# Reading a Nanobody Interface on a Small Synthase Domain

## The surface the nanobody covers

The target is the chalcone/stilbene synthase C-terminal domain-containing protein from Nitrososphaerota, possibly one domain of a longer chain. The nanobody covers a patch with two characters. One side is helical: F3, F32, Y35 and I36 offer greasy and aromatic surface, edged by the positive charges of R7, R31 and K39. The other side is a strand and loop region containing H26, A28, Y89 and W91.

Structures and outcomes alike are computed, not measured: a structure prediction model's score for the interface settles each comparison, and no assay is involved. Residues are numbered sequentially along each chain.

Target sequence: MSFENLRLLKQKMPREYEKIKIWGFHTAGKRFVDYITQKCRIEKSQAKLTYDLMRETGNTGAVSSLQFMKKVVDKKLLSQNSLGCFFDYGWEGVNLLPFKKL

Starting nanobody: QVQLVESGGGLVQVGGSLRLSCVVSGSALGVIHMGWYRQAPGKRREMVADIDIFGIAEYAGSVKGRFTISRDNAKKTSYLQMNNVKPEDTGVYYCRLDADRDYWGQGTQVTVSS

Predicted complex (target, then binder):
Amino acid sequence: MSFENLRLLKQKMPREYEKIKIWGFHTAGKRFVDYITQKCRIEKSQAKLTYDLMRETGNTGAVSSLQFMKKVVDKKLLSQNSLGCFFDYGWEGVNLLPFKKL
Amino acid sequence: QVQLVESGGGLVQVGGSLRLSCVVSGSALGVIHMGWYRQAPGKRREMVADIDIFGIAEYAGSVKGRFTISRDNAKKTSYLQMNNVKPEDTGVYYCRLDADRDYWGQGTQVTVSS
Repeated sequence: MSFENLRLLKQKMPREYEKIKIWGFHTAGKRFVDYITQKCRIEKSQAKLTYDLMRETGNTGAVSSLQFMKKVVDKKLLSQNSLGCFFDYGWEGVNLLPFKKL
Repeated sequence: QVQLVESGGGLVQVGGSLRLSCVVSGSALGVIHMGWYRQAPGKRREMVADIDIFGIAEYAGSVKGRFTISRDNAKKTSYLQMNNVKPEDTGVYYCRLDADRDYWGQGTQVTVSS
């Protein structure tokens, strides 16, 4: 999904957007995550797990969606009524991978 | 290896137009910006135009309204459309990719003649 898909999610499904409490990022480092969170107006507290994972790997490690989601489950960071969302990117753009507690 | 190859430079008359292209080969991680910089003889390299991963463009004041940056993600290409060129636009134009590290092209000469 592209950046336009995030804008459309906010616009057309604001209740679902408001349920996103945890943001994860596929990252090439702190600069990338800082840029994305600033531009998308995501509070750094909502991305805390991504920053913590980068810190554990020396602030240069890539964080996969699977690794991130496993950590969310292991640390019990989502409630039944909350969503997480993972920012994945490539040359075709930015993809959003929403997920929830089952 | 990541390589940036510029093309489209050359001689252009004052008031004319020219389109620069920058093709990225290889795989860069964490691409935030693609940009164009220029350097005239005896001057520092300066930012001309920049476009981020979200398609938001920024321009140097001296080119705003005359130049347009765009990107084609499928072709891994950045474009600089230069319209209504002026003598002060003369210089070597460099493509930049702001990613896991800075990547720069070799540069392409643009010469504006009266």

In the starting model, CDR2 residue F54 has the broadest contact, lying against F3, Y35, I36, K39 and C40 of the target. CDR1 spans both sides, and CDR3 contributes D98, which forms a salt bridge with R31.

## CDR1 and CDR2 across the helices

Trial 1 combines I32V in CDR1 with I53Y in CDR2. In the starting design, I32 rests on target residues R31, F32 and Y35, while I53 touches F32 and V94. The pair underperforms in silico, so the start remains the current lead. The model gives no reliable placement for either new side chain. Valine is shorter than isoleucine and tyrosine is bulkier and more polar, so a poorer fit is plausible, but the two effects cannot be separated.

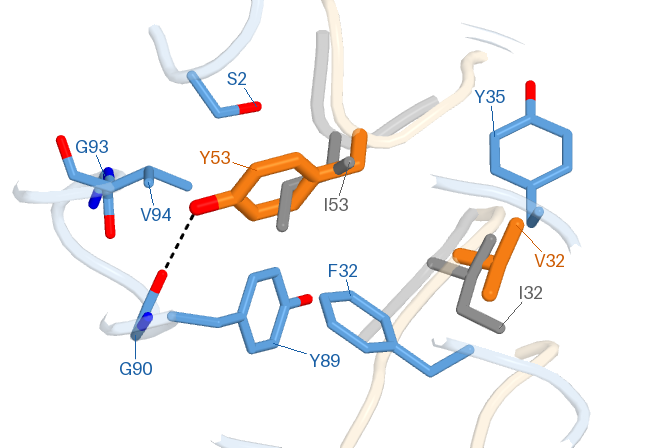
I32V and I53Y near target residues F32, Y35, Y89 and V94, with old side chains in gray, new ones in orange and the target's residues in blue. Each close-up shows one of several predicted models, with close polar atoms joined by dashes; a bond that most other predictions lack is treated as absent in the text.

Trial 2 makes G30R in CDR1 and L97V in CDR3. G30 has only a backbone hydrogen bond to the target's Y89, and L97 grazes W91. The outcome is about level with the current lead, which stays in place. Yet R30 gains many contacts: hydrogen bonds to H26 and to the backbone of H26 and Y89, a salt bridge with D88, and packing against A28 and F32. V97 has no steady contact, while D102 of the binder gains a salt bridge with R31. The contacts alone don't explain why so much new bonding brings no predicted gain.

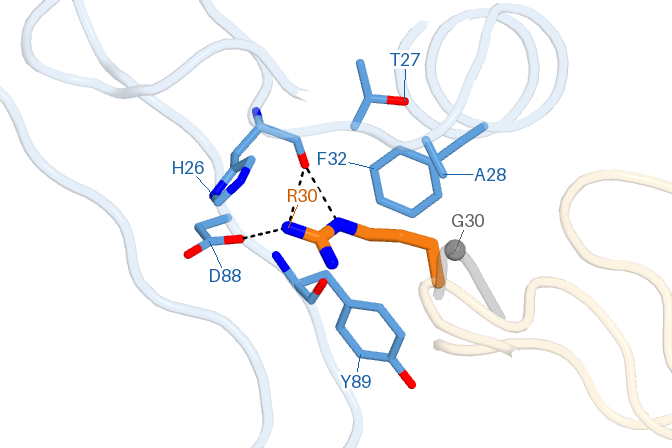
G30R beside target residues H26, A28, F32, D88 and Y89.

Trial 3 pairs F54L in CDR2 with D98W in CDR3. The edits replace the broad aromatic contact of F54 and the D98 salt bridge with R31. Together they give a predicted loss, and the current lead is unchanged. Neither new residue has a dependable position. A likely reason is that leucine lacks the aromatic ring and tryptophan cannot supply the negative charge that faced R31.

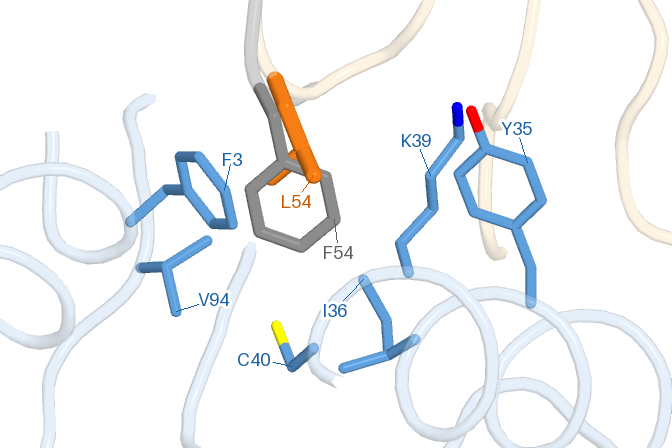
F54L near target residues F3, Y35, I36, K39 and C40.

Trial 4 brings three substitutions: L29P and G30S in CDR1, and A57L in CDR2. L29 only brushes A28 and Y89, G30 has its backbone bond to Y89, and A57 has no steady contact. The score hardly moves, and the lead is kept. P29 now skims W91, S30 lies against F32 and Y89, and L57 still finds no partner. These small exchanges probably add too little contact to matter.

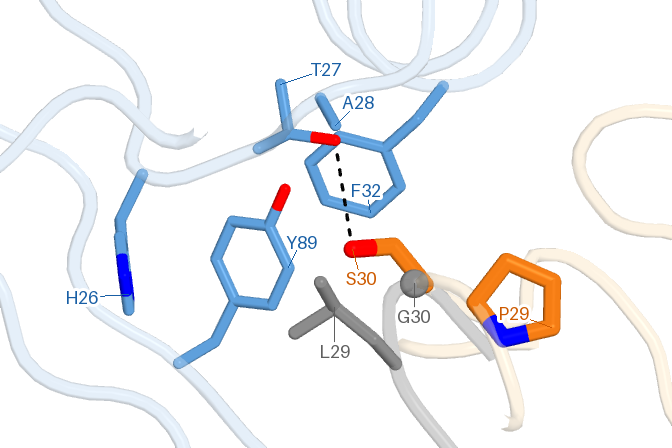
L29P and G30S near target residues A28, F32 and Y89.

## Around Y35 and the W91 loop

Trial 5 joins D52Y in CDR2 to A99V in CDR3. D52 hydrogen-bonds to the target's Y35 and lies against it; A99 makes slight contact with R31. The result is a large predicted loss, so neither edit is carried forward. No trustworthy pose emerges for the new residues. Tyrosine is much larger than aspartate and has no negative charge, which may disturb the contact at Y35, though A99V is not ruled out.

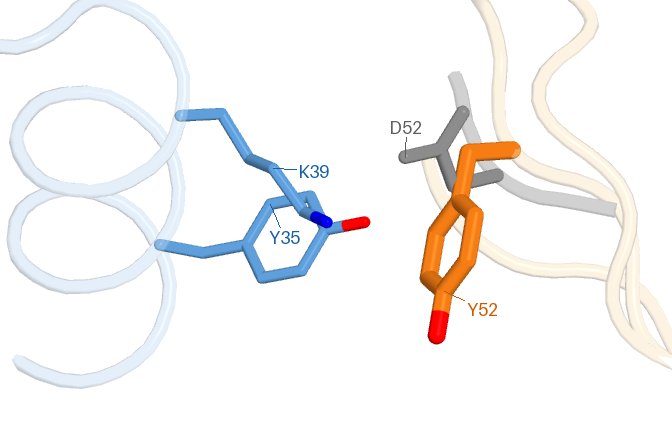
D52Y, laid onto the earlier design's pose, near target residues Y35 and K39.

Trial 6 tests M34L in CDR1 with F54W in CDR2. M34 sits against W91, and F54 holds its place among F3, Y35, I36, K39 and C40. In silico, this version falls far behind the current lead, which remains. The model is unsure where either replacement goes. Tryptophan keeps the aromatic character but is larger, so crowding is one possible reason.

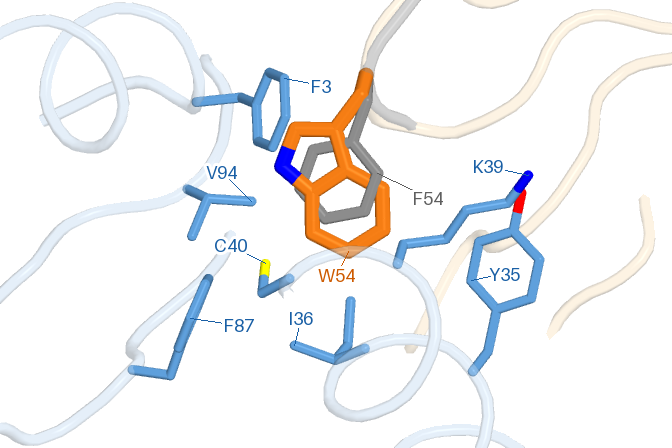
F54W, laid onto the earlier design's pose, near target residues F3, Y35, I36, K39 and C40.

Trial 7 makes A28L and I32Y, both in CDR1. The binder's A28 has no steady contact, whereas I32 touches R31, F32 and Y35. The pair underperforms, and the lead stands. Again the new side chains cannot be placed with confidence. Both are larger than the residues they replace, and tyrosine is also more polar than isoleucine, so the fit may suffer.

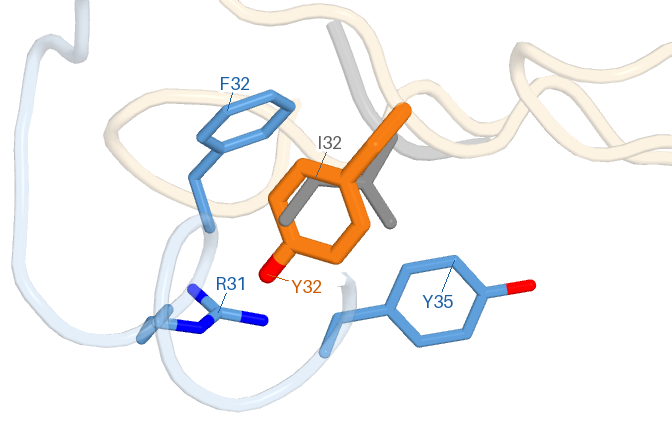
I32Y near target residues R31, F32 and Y35.

## The tip of CDR1 and the charged edge of CDR2

Trial 8 changes G30M in CDR1 and D100E in CDR3. Before the edits, G30 offers only its backbone bond to Y89, and D100 has no steady contact. This design outperforms the lead and replaces it. M30 now lies against A28 and F32, while E100 remains without a steady partner. Elsewhere, I53 reaches F3 and I56 reaches R7. The likely benefit is a long, uncharged side chain where glycine had none, although D100E came along with it.

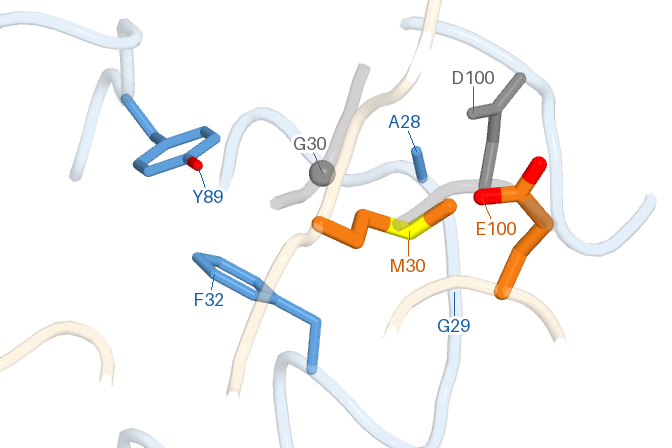
G30M and D100E near target residues A28, F32 and Y89.

Trial 9 starts from that new lead with M30V in CDR1 and I53E in CDR2. M30 covers A28 and F32; I53 touches F3, F32 and Y35. The predicted loss is large, and both edits are dropped. The model settles on no clear pose. Glutamate would put a negative charge among largely nonpolar and aromatic neighbors, a probable penalty, while valine has less reach than methionine.

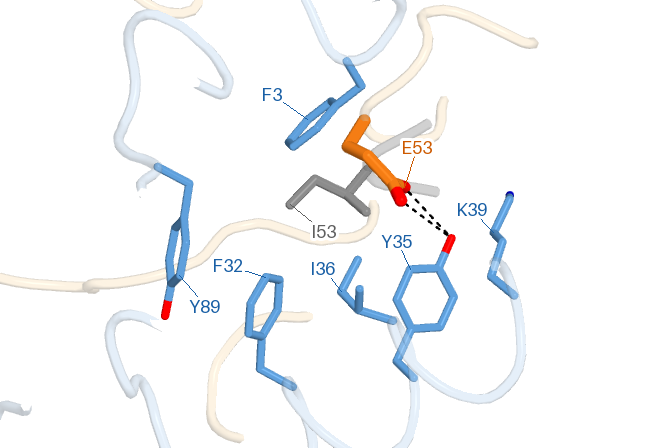
I53E near target residues F3, F32, Y35, I36 and K39.

Trial 10 makes two CDR2 substitutions, I53L and I56D. I53 has the same three neighbors, and I56 lies against R7. The pair brings a predicted gain and becomes the current lead. L53 contacts F3, F32 and I36, and D56 forms salt bridges with R7 and K39, despite sitting close to the like charge of E4. D52 also gains a salt bridge with K39. Opposite charges offer a reasonable explanation, but the trial doesn't isolate D56 from L53.

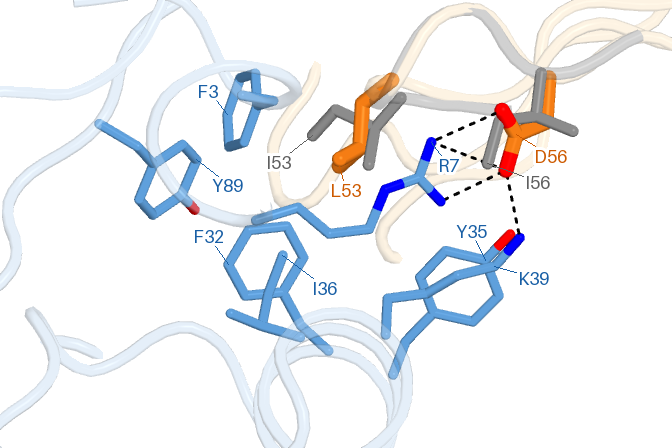
I53L and I56D near target residues F3, R7, F32, I36 and K39.

Trial 11 combines L29F and V31P in CDR1 with A99L in CDR3. In the lead, L29 has no steady contact, V31 rests on W91, and A99 makes a backbone hydrogen bond to R31. The trio outperforms in silico and is carried forward. F29 now touches H26, T27, A28 and Y89; P31 keeps W91; L99 only skims R31. S27 gains a backbone hydrogen bond to W91, and M30 shifts from A28 and F32 to F3 and W91. The D52 salt bridge with K39 disappears. The broad contact of phenylalanine may be what helps, but the three edits share the credit.

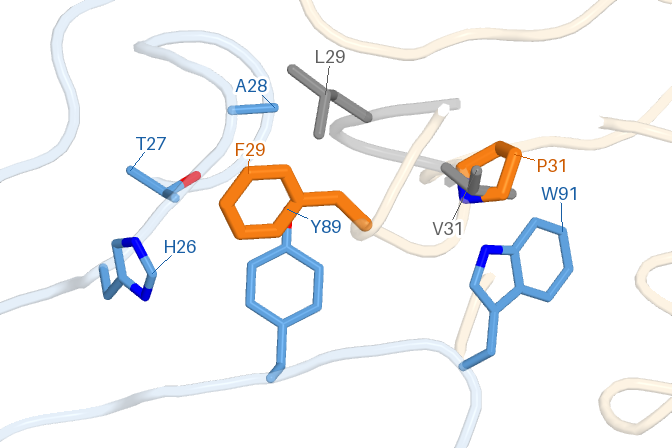
L29F and V31P near target residues H26, T27, A28, Y89 and W91.

## From the A28 and Y89 side to the F54 site

Trial 12 tries F29L and H33I, both in CDR1. F29 covers H26, T27, A28 and Y89, and H33 lies against Y35. The design underperforms, leaving the lead as it was. L29 keeps only A28, and I33 has no steady contact. D52 and D56 gain salt bridges with K39, but M34 loses W91, L53 loses Y35 and E100 loses A28. The reduced contact probably outweighs the added charge pairing.

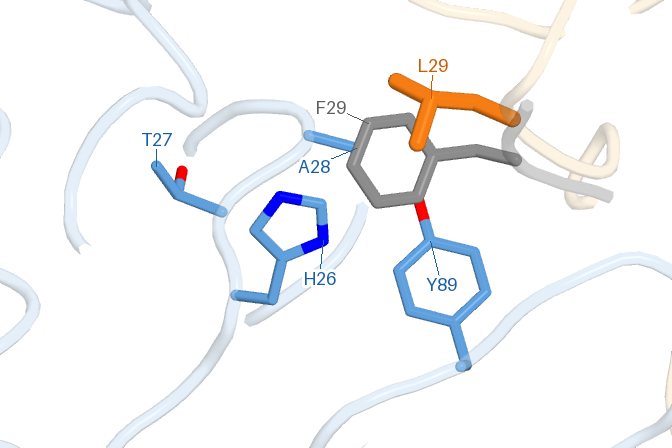
F29L near target residues H26, T27, A28 and Y89.

Trial 13 pairs P31I in CDR1 with F54V in CDR2. P31 rests on W91, and F54 now touches R7 as well as F3, Y35, I36, K39 and C40. The prediction drops sharply, and the lead is retained. Neither new residue can be located reliably. Valine is smaller and not aromatic, so it probably cannot replace the surface F54 covers.

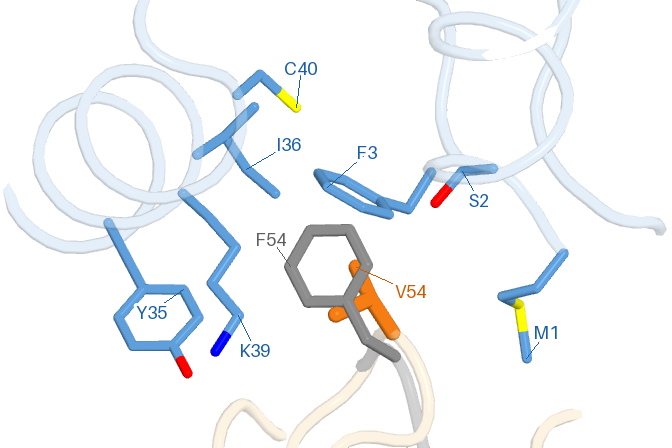
F54V near target residues F3, Y35, I36, K39 and C40.

Trial 14 makes F54P in CDR2 and L99R in CDR3. F54 has that same wide set of neighbors, while L99 only skims R31. The outcome is far worse in silico, and the edits go no further. The modelled pose is too uncertain to read contacts from. Proline lacks the aromatic ring, and R99 would bring a second positive charge toward R31; either could hurt.

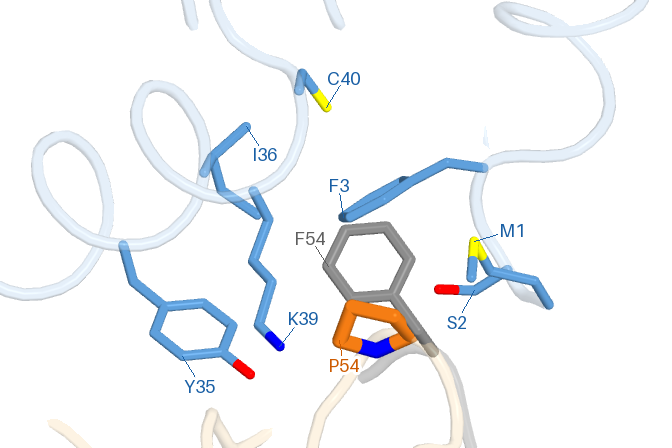
F54P near target residues F3, Y35, I36, K39 and C40.

Trial 15 brings together A28I in CDR1, F54H in CDR2 and D98E in CDR3. The binder's A28 lightly touches Y89, G90 and W91, F54 holds its broad site, and D98 pairs with R31. This too is a large predicted loss, with no change of lead. H54 keeps only F3 and K39. E98 preserves the salt bridge with R31, and I28 still has slight contact with G90 and W91. M30 loses F3, while H33 and D52 lose their packing against Y35. The smaller, more polar histidine is a plausible contributor.

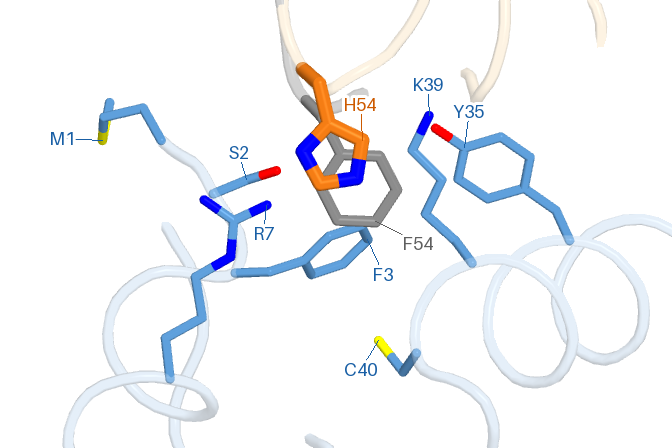
F54H near target residues F3, R7, Y35, K39 and C40.

Trial 16 makes F29L, M30G and H33K, all in CDR1. F29 covers H26, T27, A28 and Y89; M30 touches F3 and W91; H33 lies against Y35. The trio scores worse, and the current lead holds. L29 retains A28 and Y89 and adds a backbone hydrogen bond to W91. G30 has only slight contacts, but K33 stays against Y35. D52 and D56 gain salt bridges with K39, N73 meets E92, and L53 loses Y35. Lost side-chain contact at positions 29 and 30 is the likeliest reason.

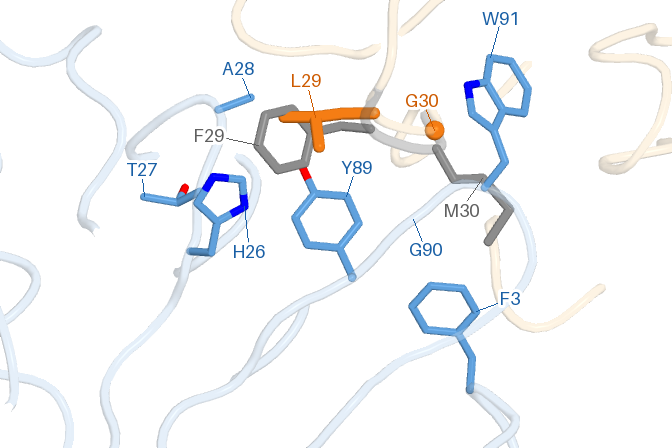
F29L and M30G near target residues F3, H26, A28, Y89 and W91.

## The whole interface, and what it asks for

The overall best is the design from trial 11, with a large predicted gain over the start and a moderately confident interface.

Final nanobody: QVQLVESGGGLVQVGGSLRLSCVVSGSAFMPIHMGWYRQAPGKRREMVADIDLFGDAEYAGSVKGRFTISRDNAKKTSYLQMNNVKPEDTGVYYCRLDLERDYWGQGTQVTVSS

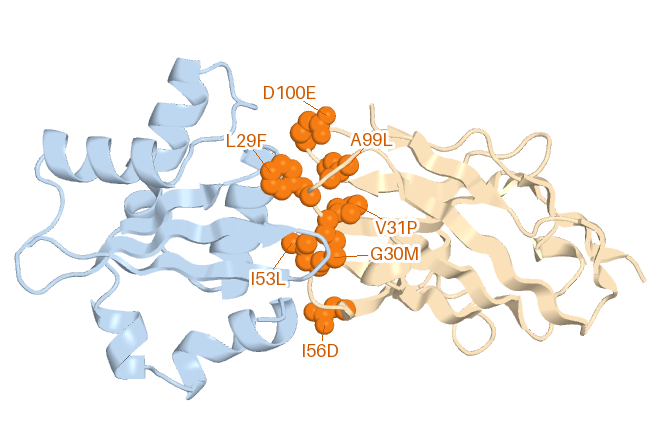
The whole final complex, with the target in pale blue, the binder in pale orange and the side chains that differ from the start as orange spheres.

The predictions favor a binder that keeps phenylalanine at position 54, against F3, R7, Y35, I36, K39 and C40. Leucine, tryptophan, valine, proline and histidine all accompany losses there, though always alongside other edits. Nearby, position 53 favors a greasy, nonaromatic side chain: isoleucine and leucine appear in leads, while the tyrosine and glutamate versions fall behind.

In CDR1, phenylalanine at 29 and methionine at 30 suit the strand and loop side. Isoleucine at 32 and histidine at 33 are best kept, since every design that changes them scores worse. Proline at 31 belongs to the best design, but its own share is unknown.

Negative charge is favored where the target is positive: D98 faces R31, and D56 faces R7. D52 serves Y35 and is also worth keeping. Charge pairing doesn't guarantee a gain, however, as E98 and the extra K39 bridges show. What to avoid is trading broad aromatic or greasy contact for small, polar or poorly fitting side chains. Because most edits were tested together, these are leanings to test one at a time, not settled rules.